Nanobody variants against a PadR transcription regulator

The target is the transcription regulator PadR N-terminal domain-containing protein from Bacillota.

Target sequence: MAEKSSLSGNNIMLLLQLLSEKDMYGYEIMETLRERSENVFELKAGTLYPLLHSMELKKLLASYEQEAEGKKRKYYQITEEGRKQLATKKREWNEYSKAVTQIIGGTCYGTA

Starting nanobody (VHH), numbered sequentially along the chain: QVQLVESGGGVVQPGRSLRLSCAASGFTFSYHNMGWYRQAPGKQRELVASIGYTGSYTNYADSVKGRFTISRDNSKNTMYLQMNSLKPEDTAVYYCATRVIEGGTAKQYWGQGTQVTVSS

Backbone model:
């Protein structure tokens, strides 16, 4: 499992990426992140929901209620500002990853 | 004003194909996830397929997987639904849809719909 301190700064990028694909509610985000990363990234409810709230306050996300599986759920939708930040964060990550690879001499999975 | 206009519906025999188009205006199409929905007579409207704003992620209802393909061309502000191997059960009005943020709230928009009828 990834260490919180070294990879937590990329949590916003990962959440924005998932929400760029479709709107999701909190539990769906947690499960999708775990499944897509093969358990490398895990955000528990106590960490995820404050982060989602913070992202709403920064206007990176909007939310709405919708029924799913017979229950009302709070869904999150990426905003225009969220899309801009995602593009910037991905660009910065690609530059960082390329620099690291040039030093350590390897190829990471999913290199662009 | 947000406008979604579906086209390409028609009457076809089982096993044939149709391609639906959804022309979008009044919002930044390339920033919005989109979906195709359908509603058969006497039934609830259901999601058929959805696509992320870049076009790289798609999702399908089980009943259409392998037969339908959703796509988009952001340069033309158009979403598509390629419907192959059509069955009588696919008969419905098909709608394109999106949610657009207005005043901090995501509002659902629908097109007028296009009729698809699959019958011998």
């Amino acid at each position: 499992m990834a260490e919180k301190s070294s990879l937590s700064g990329n949590n916003i990028m990962l959440l924005l990426q998932l929400l760029s694909e479709k709107d999701m509610y909190g539990y769906e985000i947690m499960e999708t992140l775990r499944e897509r990363s093969e358990n490398v990234f895990e955000l528990k409810a106590g960490t995820l929901y404050p982060l989602l709230h913070s992202m709403e306050l920064k206007k990176l996300l909007a939310s709405y209620e919708q029924e799913a599986e017979g229950k009302k759920r709070k869904y999150y939708q990426i905003t225009e500002e969220g899309r801009k930040q995602l593009a910037t964060k991905k660009r910065e990550w690609n530059e960082y990853s390329k620099a690291v690879t040039q030093i350590i001499g390897g190829t990471c999975y999913g290199t662009a | 004003q947000v406008q979604l206009v579906e086209s390409g519906g028609g009457v076809v025999q089982p096993g044939r194909s149709l391609r639906l188009s959804c022309a979008a205006s009044g919002f930044t199409f390339s920033y919005h996830n989109m979906g195709w929905y359908r509603q058969a007579p006497g039934k609830q409207r259901e999601l058929v397929a959805s696509i992320g704003y870049t076009g790289s992620y798609t999702n399908y209802a089980d009943s259409v997987k392998g037969r339908f393909t959703i796509s988009r061309d952001n340069s033309k502000n158009t979403m598509y639904l390629q419907m192959n191997s059509l069955k009588p059960e696919d008969t419905a009005v098909y709608y394109c849809a999106t949610r657009v943020i207005e005043g901090g709230t995501a509002k659902q928009y629908w097109g007028q719909g296009t009729q698809v009828t699959v019958s011998s």

All structures and binding outcomes here are computational predictions, and none comes from an experiment.

The first variant changes the binder from N to L at position 33, Y to S at position 53 and R to W at position 99, and predicted binding is much weaker. In the starting design, binder Y53 rests against target S20 and R83, R99 lies on target Y64 and hydrogen bonds to Q66, and N33 grazes target residues 19 to 23. The variant cannot be placed reliably on the target, and no single edit can be blamed.

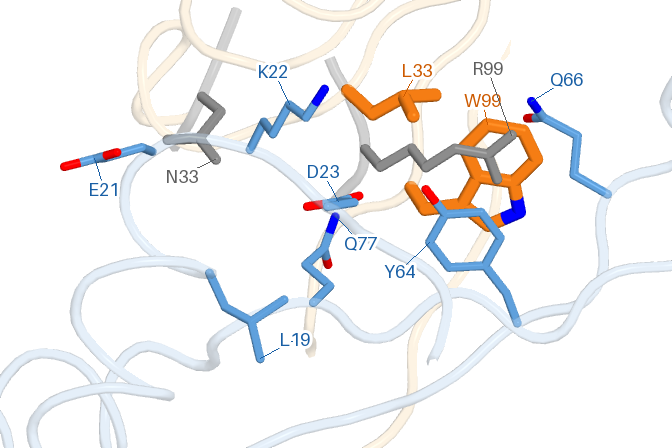
R to W at position 99 and N to L at position 33 near target D23, Y64 and Q66, with old side chains gray, new ones orange and target residues blue. Only one of the repeated predictions is pictured each time, with dashes for its possible hydrogen bonds; the description keeps to bonds found in a majority of the models.

With Y to R at position 31, in CDR1, the binder is predicted to bind worse than the starting design. The tyrosine lies against target E80 and R83. Arginine could pair with the glutamate but would also bring like charge near R83, a possible cause that stays uncertain because the variant has no dependable pose.

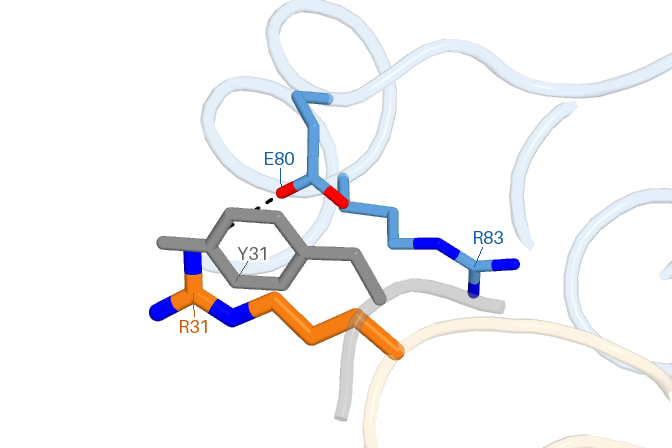
Y to R at position 31, with target E80 and R83.

A to P at position 106, in CDR3, makes predicted binding much stronger. Alanine touches only target Y64, whereas proline also reaches A62, S63 and Q77. Its ring probably covers these target strands more fully, and may also stiffen the binder's loop. This variant becomes the best design so far.

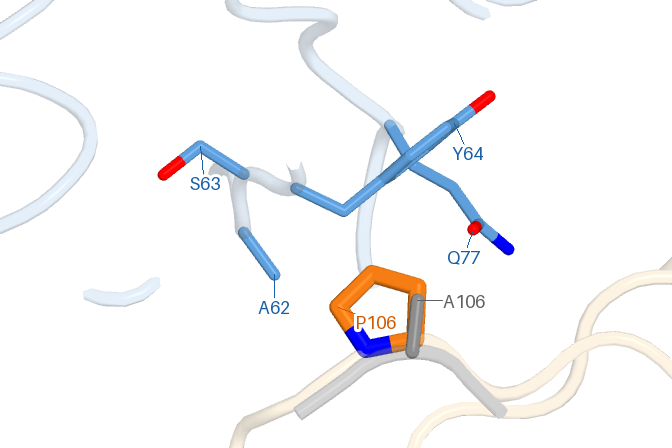
A to P at position 106, with target A62, S63, Y64 and Q77.

Adding T to A at position 28, Y to H at position 31 and G to M at position 52 gives much weaker predicted binding. Binder T28 has no lasting contact, Y31 leans on target E80, and G52 just reaches target E21. Methionine may be too bulky there, but the edits come together and the new binding geometry is unresolved.

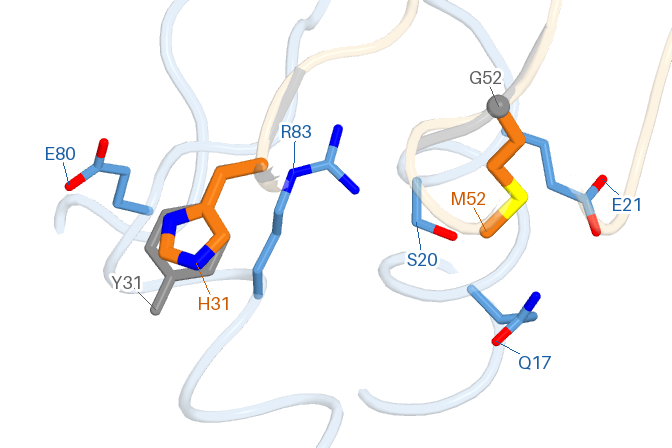
Y to H at position 31 and G to M at position 52, laid onto the earlier pose, with target E21, E80 and R83.

A variant with N to T at position 33, in CDR1, is predicted to bind worse. Asparagine hydrogen bonds to target R83 and the backbone of S20 and E21, while threonine bonds to the backbone of target D23. Binder Y53 gains contacts with target E21 and K22, but binder Y31 leaves target E80, R99 loses a bond to target Y64, and P106 leaves target Q77. The losses seem to outweigh the gains.

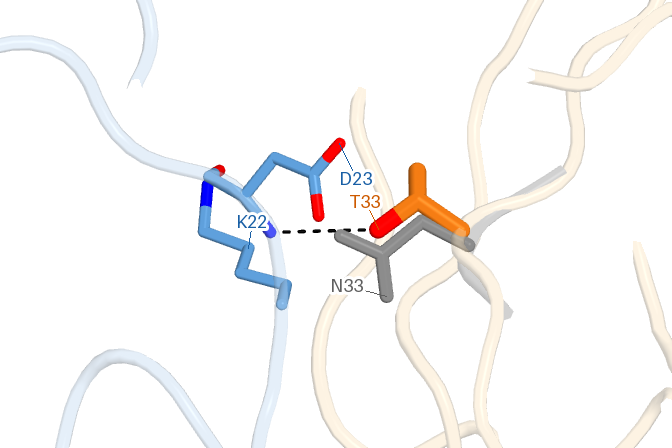
N to T at position 33, with the old binder laid onto the new pose beside target K22 and D23.

Predicted binding is much weaker after P to T at position 106. Proline's fit over target A62, S63, Y64 and Q77 gives way to an uncertain placement. Threonine is similar in size, which suggests that the ring's shape or rigidity matters.

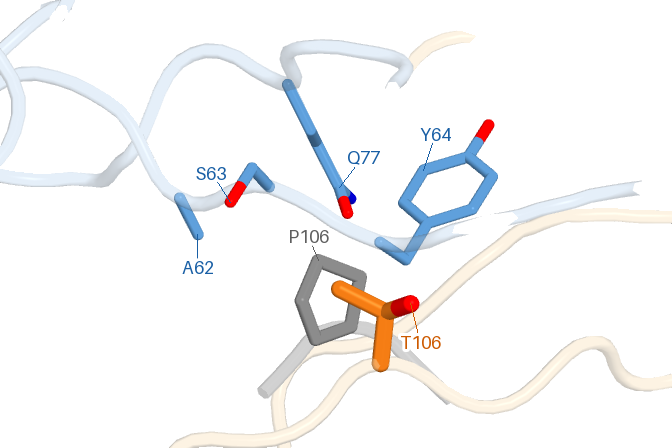
P to T at position 106, with target A62, S63, Y64 and Q77.

R to H at position 99, in CDR3, strengthens predicted binding. Histidine gives up arginine's hydrogen bonds to target Y64 and Q66, but still lies against Y64 and bonds through its backbone to target Q77. A compact ring may suit that tyrosine better than a long charged chain. Elsewhere, binder N33 trades its bond to the target S20 backbone for bonds to the L19 backbone and D23, and binder G52 gains a backbone-to-backbone bond with target E21. The best design so far now carries H99 and P106.

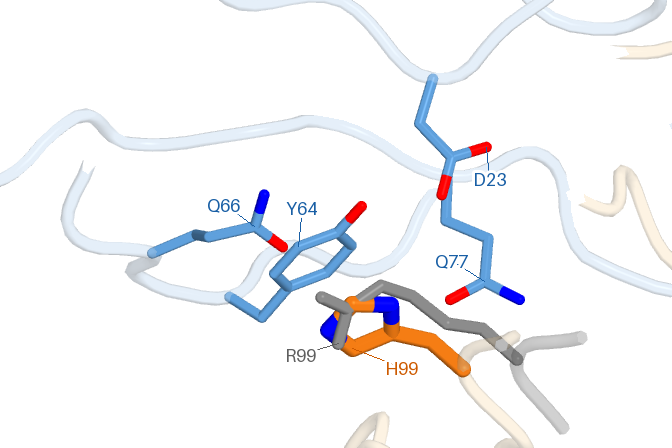
R to H at position 99, with target D23, Y64, Q66 and Q77.

The next variant combines Y to R at position 31, Y to W at position 53 and G to I at position 104, and is predicted to bind much worse. Binder Y31 contacts target E80 and R83, Y53 sits against target S20, I78 and R83, and G104 skims target A62. Added bulk or charge could disturb these sites, but with no reliable pose the cause stays open.

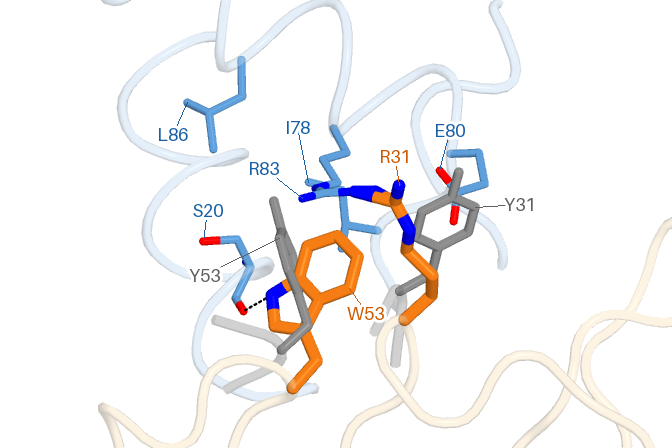
Y to W at position 53 and Y to R at position 31, with target S20, I78, E80 and R83.

H to V at position 99 leaves predicted binding much weaker. Valine keeps the contact with target Y64 and the backbone bond to Q77, yet binder I101 parts from target T79, and binder P106 from target A62 and S63. The branched side chain may shift how the rest of CDR3 lies on the target.

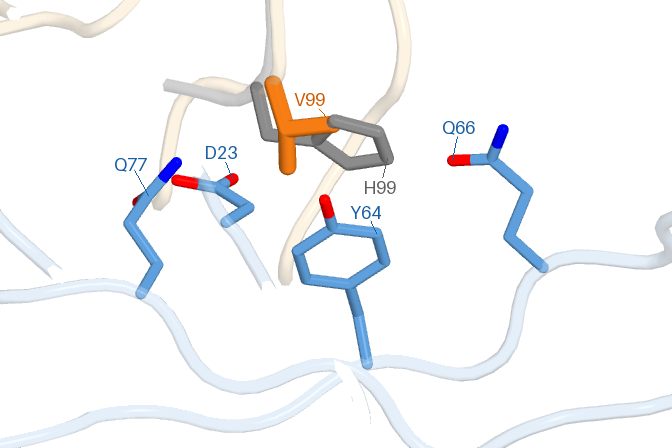
H to V at position 99, with target D23, Y64, Q66 and Q77.

Together, N to F at position 33, H to W at position 99 and P to A at position 106 greatly weaken predicted binding. No trustworthy complex emerges. Phenylalanine cannot make asparagine's side-chain bonds to target L19 and D23, tryptophan adds bulk beside target Y64, and alanine undoes an earlier gain. Any of these could contribute.

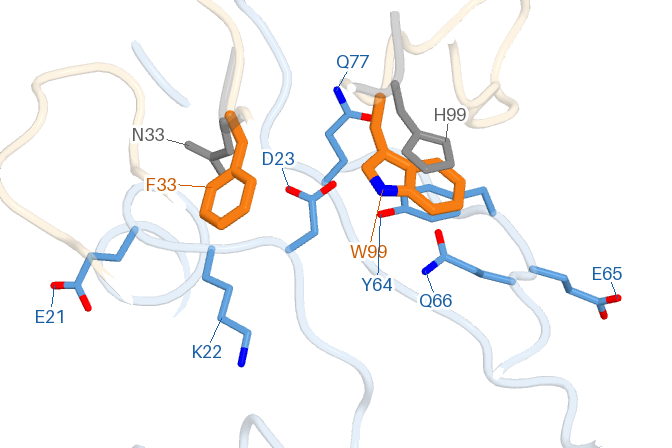
N to F at position 33 and H to W at position 99, laid onto the earlier pose, with target D23, Y64 and Q66.

With S to R at position 50, in CDR2, the binder is predicted to bind much worse. Serine only brushes target K22, and arginine finds no stable partner. Binder N33 loses its bond to target D23, and binder G52 its bond to target E21. A long positive side chain near the lysine may push this target loop away.

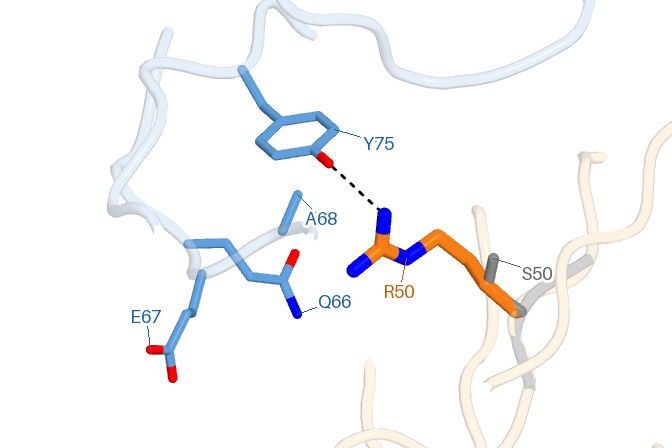
S to R at position 50, with the old binder laid onto the new pose beside target Q66, E67, A68 and Y75.

Predicted binding is also much weaker with H to Q at position 99. Glutamine can hydrogen bond much as histidine does, but it has no ring to lay against target Y64. That may be the missing feature, although the variant's pose is too uncertain to confirm it.

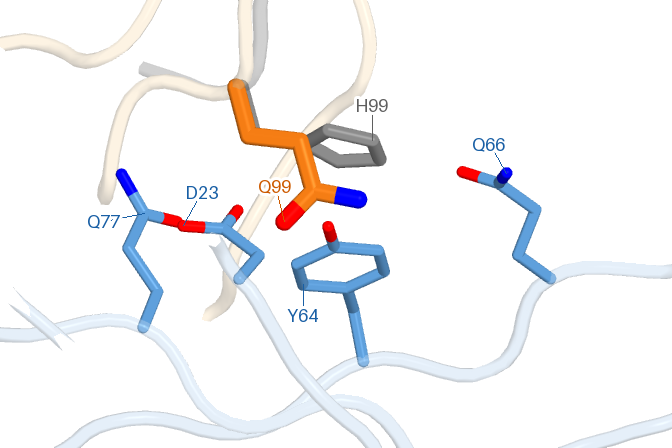
H to Q at position 99, laid onto the earlier pose, with target D23, Y64, Q66 and Q77.

Y to H at position 53, in CDR2, weakens predicted binding sharply. Histidine keeps touching target R83 and hydrogen bonds to it and to the S20 backbone, but lacks tyrosine's contact with target I78. Although binder P106 regains target Q77, the bonds from binder N33 to target D23 and from binder G52 to target E21 disappear. The new bonds apparently do not make up for a poorer fit beside them.

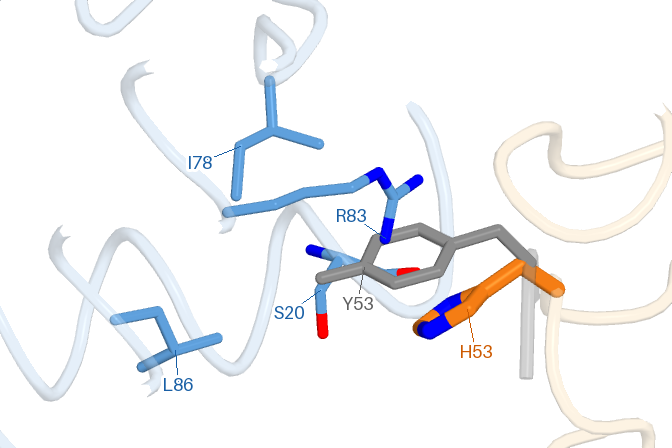
Y to H at position 53, with target S20, I78, R83 and L86.

A variant with P to L at position 106 is predicted to bind much worse. Proline covers target A62, S63 and Y64, whereas the leucine variant settles into no clear pose. Being nonpolar does not appear to be enough here.

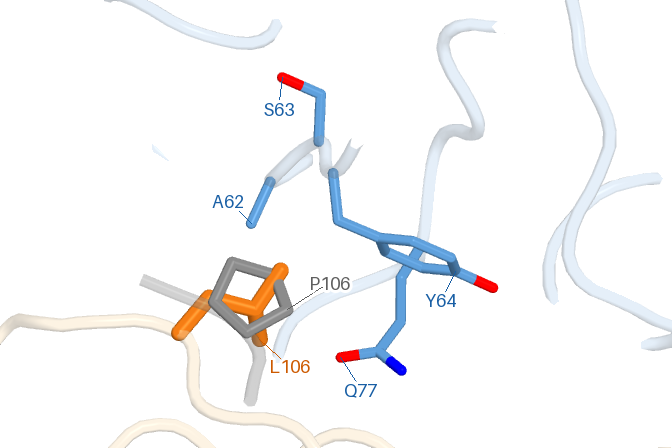
P to L at position 106, with target A62, S63, Y64 and Q77.

P to D at position 106 likewise makes predicted binding much weaker. The new contacts cannot be read with confidence. Besides removing the ring, aspartate would put a charge against the uncharged target A62, S63 and Y64, which is probably costly.

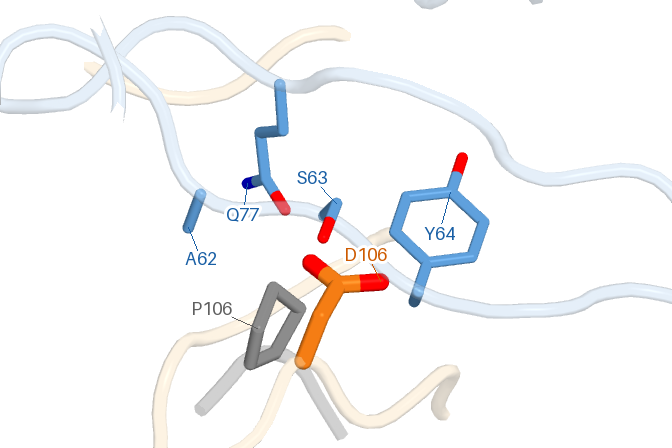
P to D at position 106, laid onto the earlier pose, with target A62, S63, Y64 and Q77.

Combining I to N at position 51, G to T at position 52 and P to I at position 106 gives a variant predicted to bind much worse. Before the edits, binder I51 grazes target E21 and binder G52 bonds to its backbone; afterward, the placement is unreliable. Losing proline fits the earlier results, but the CDR2 edits may also count.

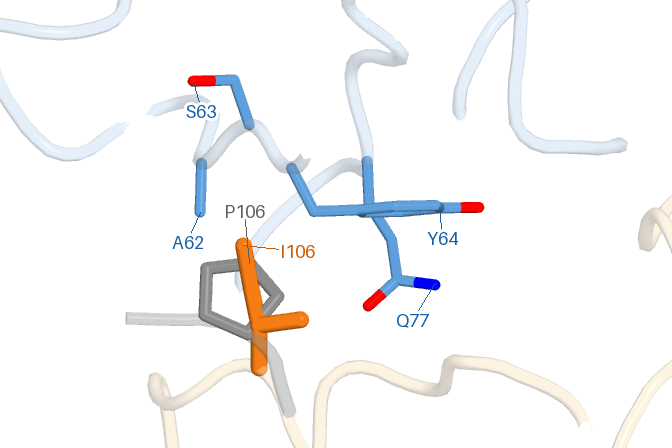
P to I at position 106, with target A62, S63, Y64 and Q77.

Combining N to T at position 33, Y to A at position 53 and T to S at position 54 gives stronger predicted binding. Threonine rests on target D23 and bonds to its backbone, replacing asparagine's bonds to D23 and the L19 backbone. Alanine gives up tyrosine's contacts with target S20, I78 and R83 and takes over from binder G52 the backbone bond to target E21, which binder S54 now lightly touches. Binder Y31 leaves target E80, but binder Y37, S50 and Y57 gain hydrogen bonds to target Q66, K22 and E21, respectively. Threonine alone was unfavorable in an earlier design, so its effect may depend on its neighbors, perhaps on the room left by the tyrosine. All three edits join the best design so far.

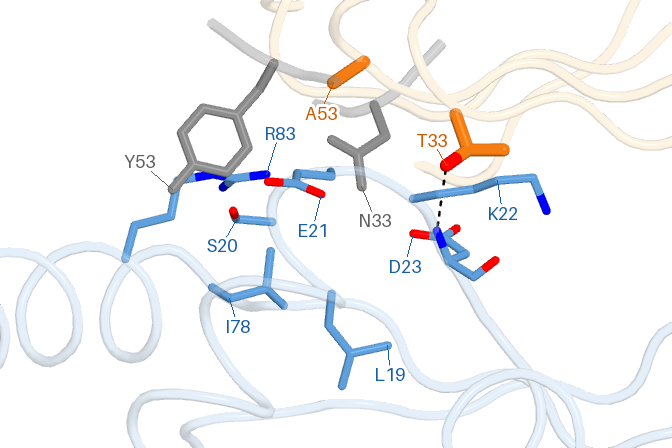
N to T at position 33 and Y to A at position 53, with target S20, E21, D23, I78 and R83.

T to N at position 33 restores the original residue, and predicted binding is much weaker. Asparagine again bonds to target D23 and the L19 backbone and also touches K22, while binder Y31 returns to target E80. However, binder S50 loses its bond to target K22, and binder Y57 loses its bond to target E21 and its contact with target T32. In this setting threonine seems to let CDR2 seat properly, and it stays.

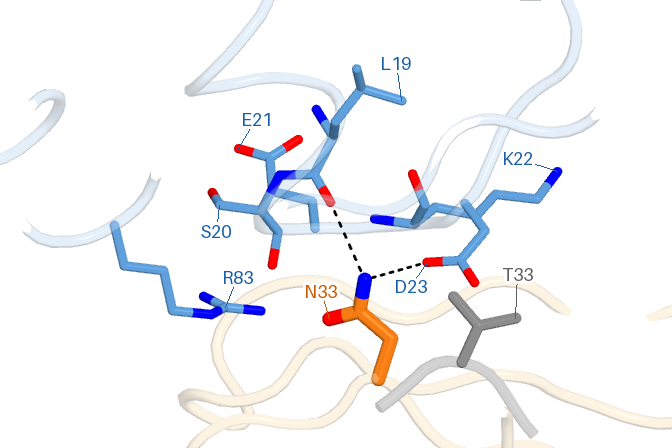
T to N at position 33, with target L19, E21, K22 and D23.

The best design overall is predicted to bind much better than the start, and its modelled interface is confident. It carries N to T at position 33, Y to A at position 53, T to S at position 54, R to H at position 99 and A to P at position 106.

Final sequence: QVQLVESGGGVVQPGRSLRLSCAASGFTFSYHTMGWYRQAPGKQRELVASIGASGSYTNYADSVKGRFTISRDNSKNTMYLQMNSLKPEDTAVYYCATHVIEGGTPKQYWGQGTQVTVSS

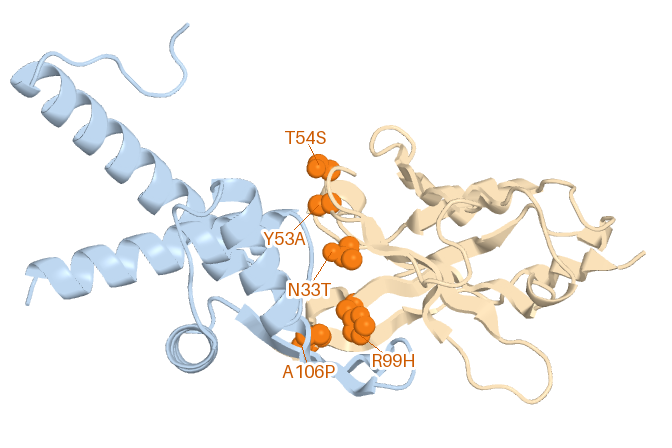
The whole final complex, with the target pale blue, the binder pale orange and the side chains that differ from the start as orange spheres.

The predictions favor a binder that holds two neighboring parts of this target. On the strands, CDR3 does best with proline at 106 over target A62, S63 and Y64, and a compact histidine ring at 99 against target Y64. The nonpolar binder I101, never varied, covers target A62, Q77 and T79.

Around target E21, K22 and D23, the predictions favor small side chains and hydrogen bonds: serine at binder position 50, and threonine at 33 in combination with alanine at 53 and serine at 54. Binder N59 also bonds to target K22. Binder tyrosines complete the interface, with Y31 on target R83, framework Y37 on target Q66, and Y57 across target E21, K22, T32 and R36. Binder D62 lies near the like charge of target E69, with untested effect.

The predictions disfavor replacing proline at 106, valine or glutamine at 99, arginine at 31 or 50, histidine at 53, and asparagine at 33 in the final setting. Several edits that keep or add local contacts still weaken predicted binding while neighboring contacts vanish, so each edit is best judged across the whole interface.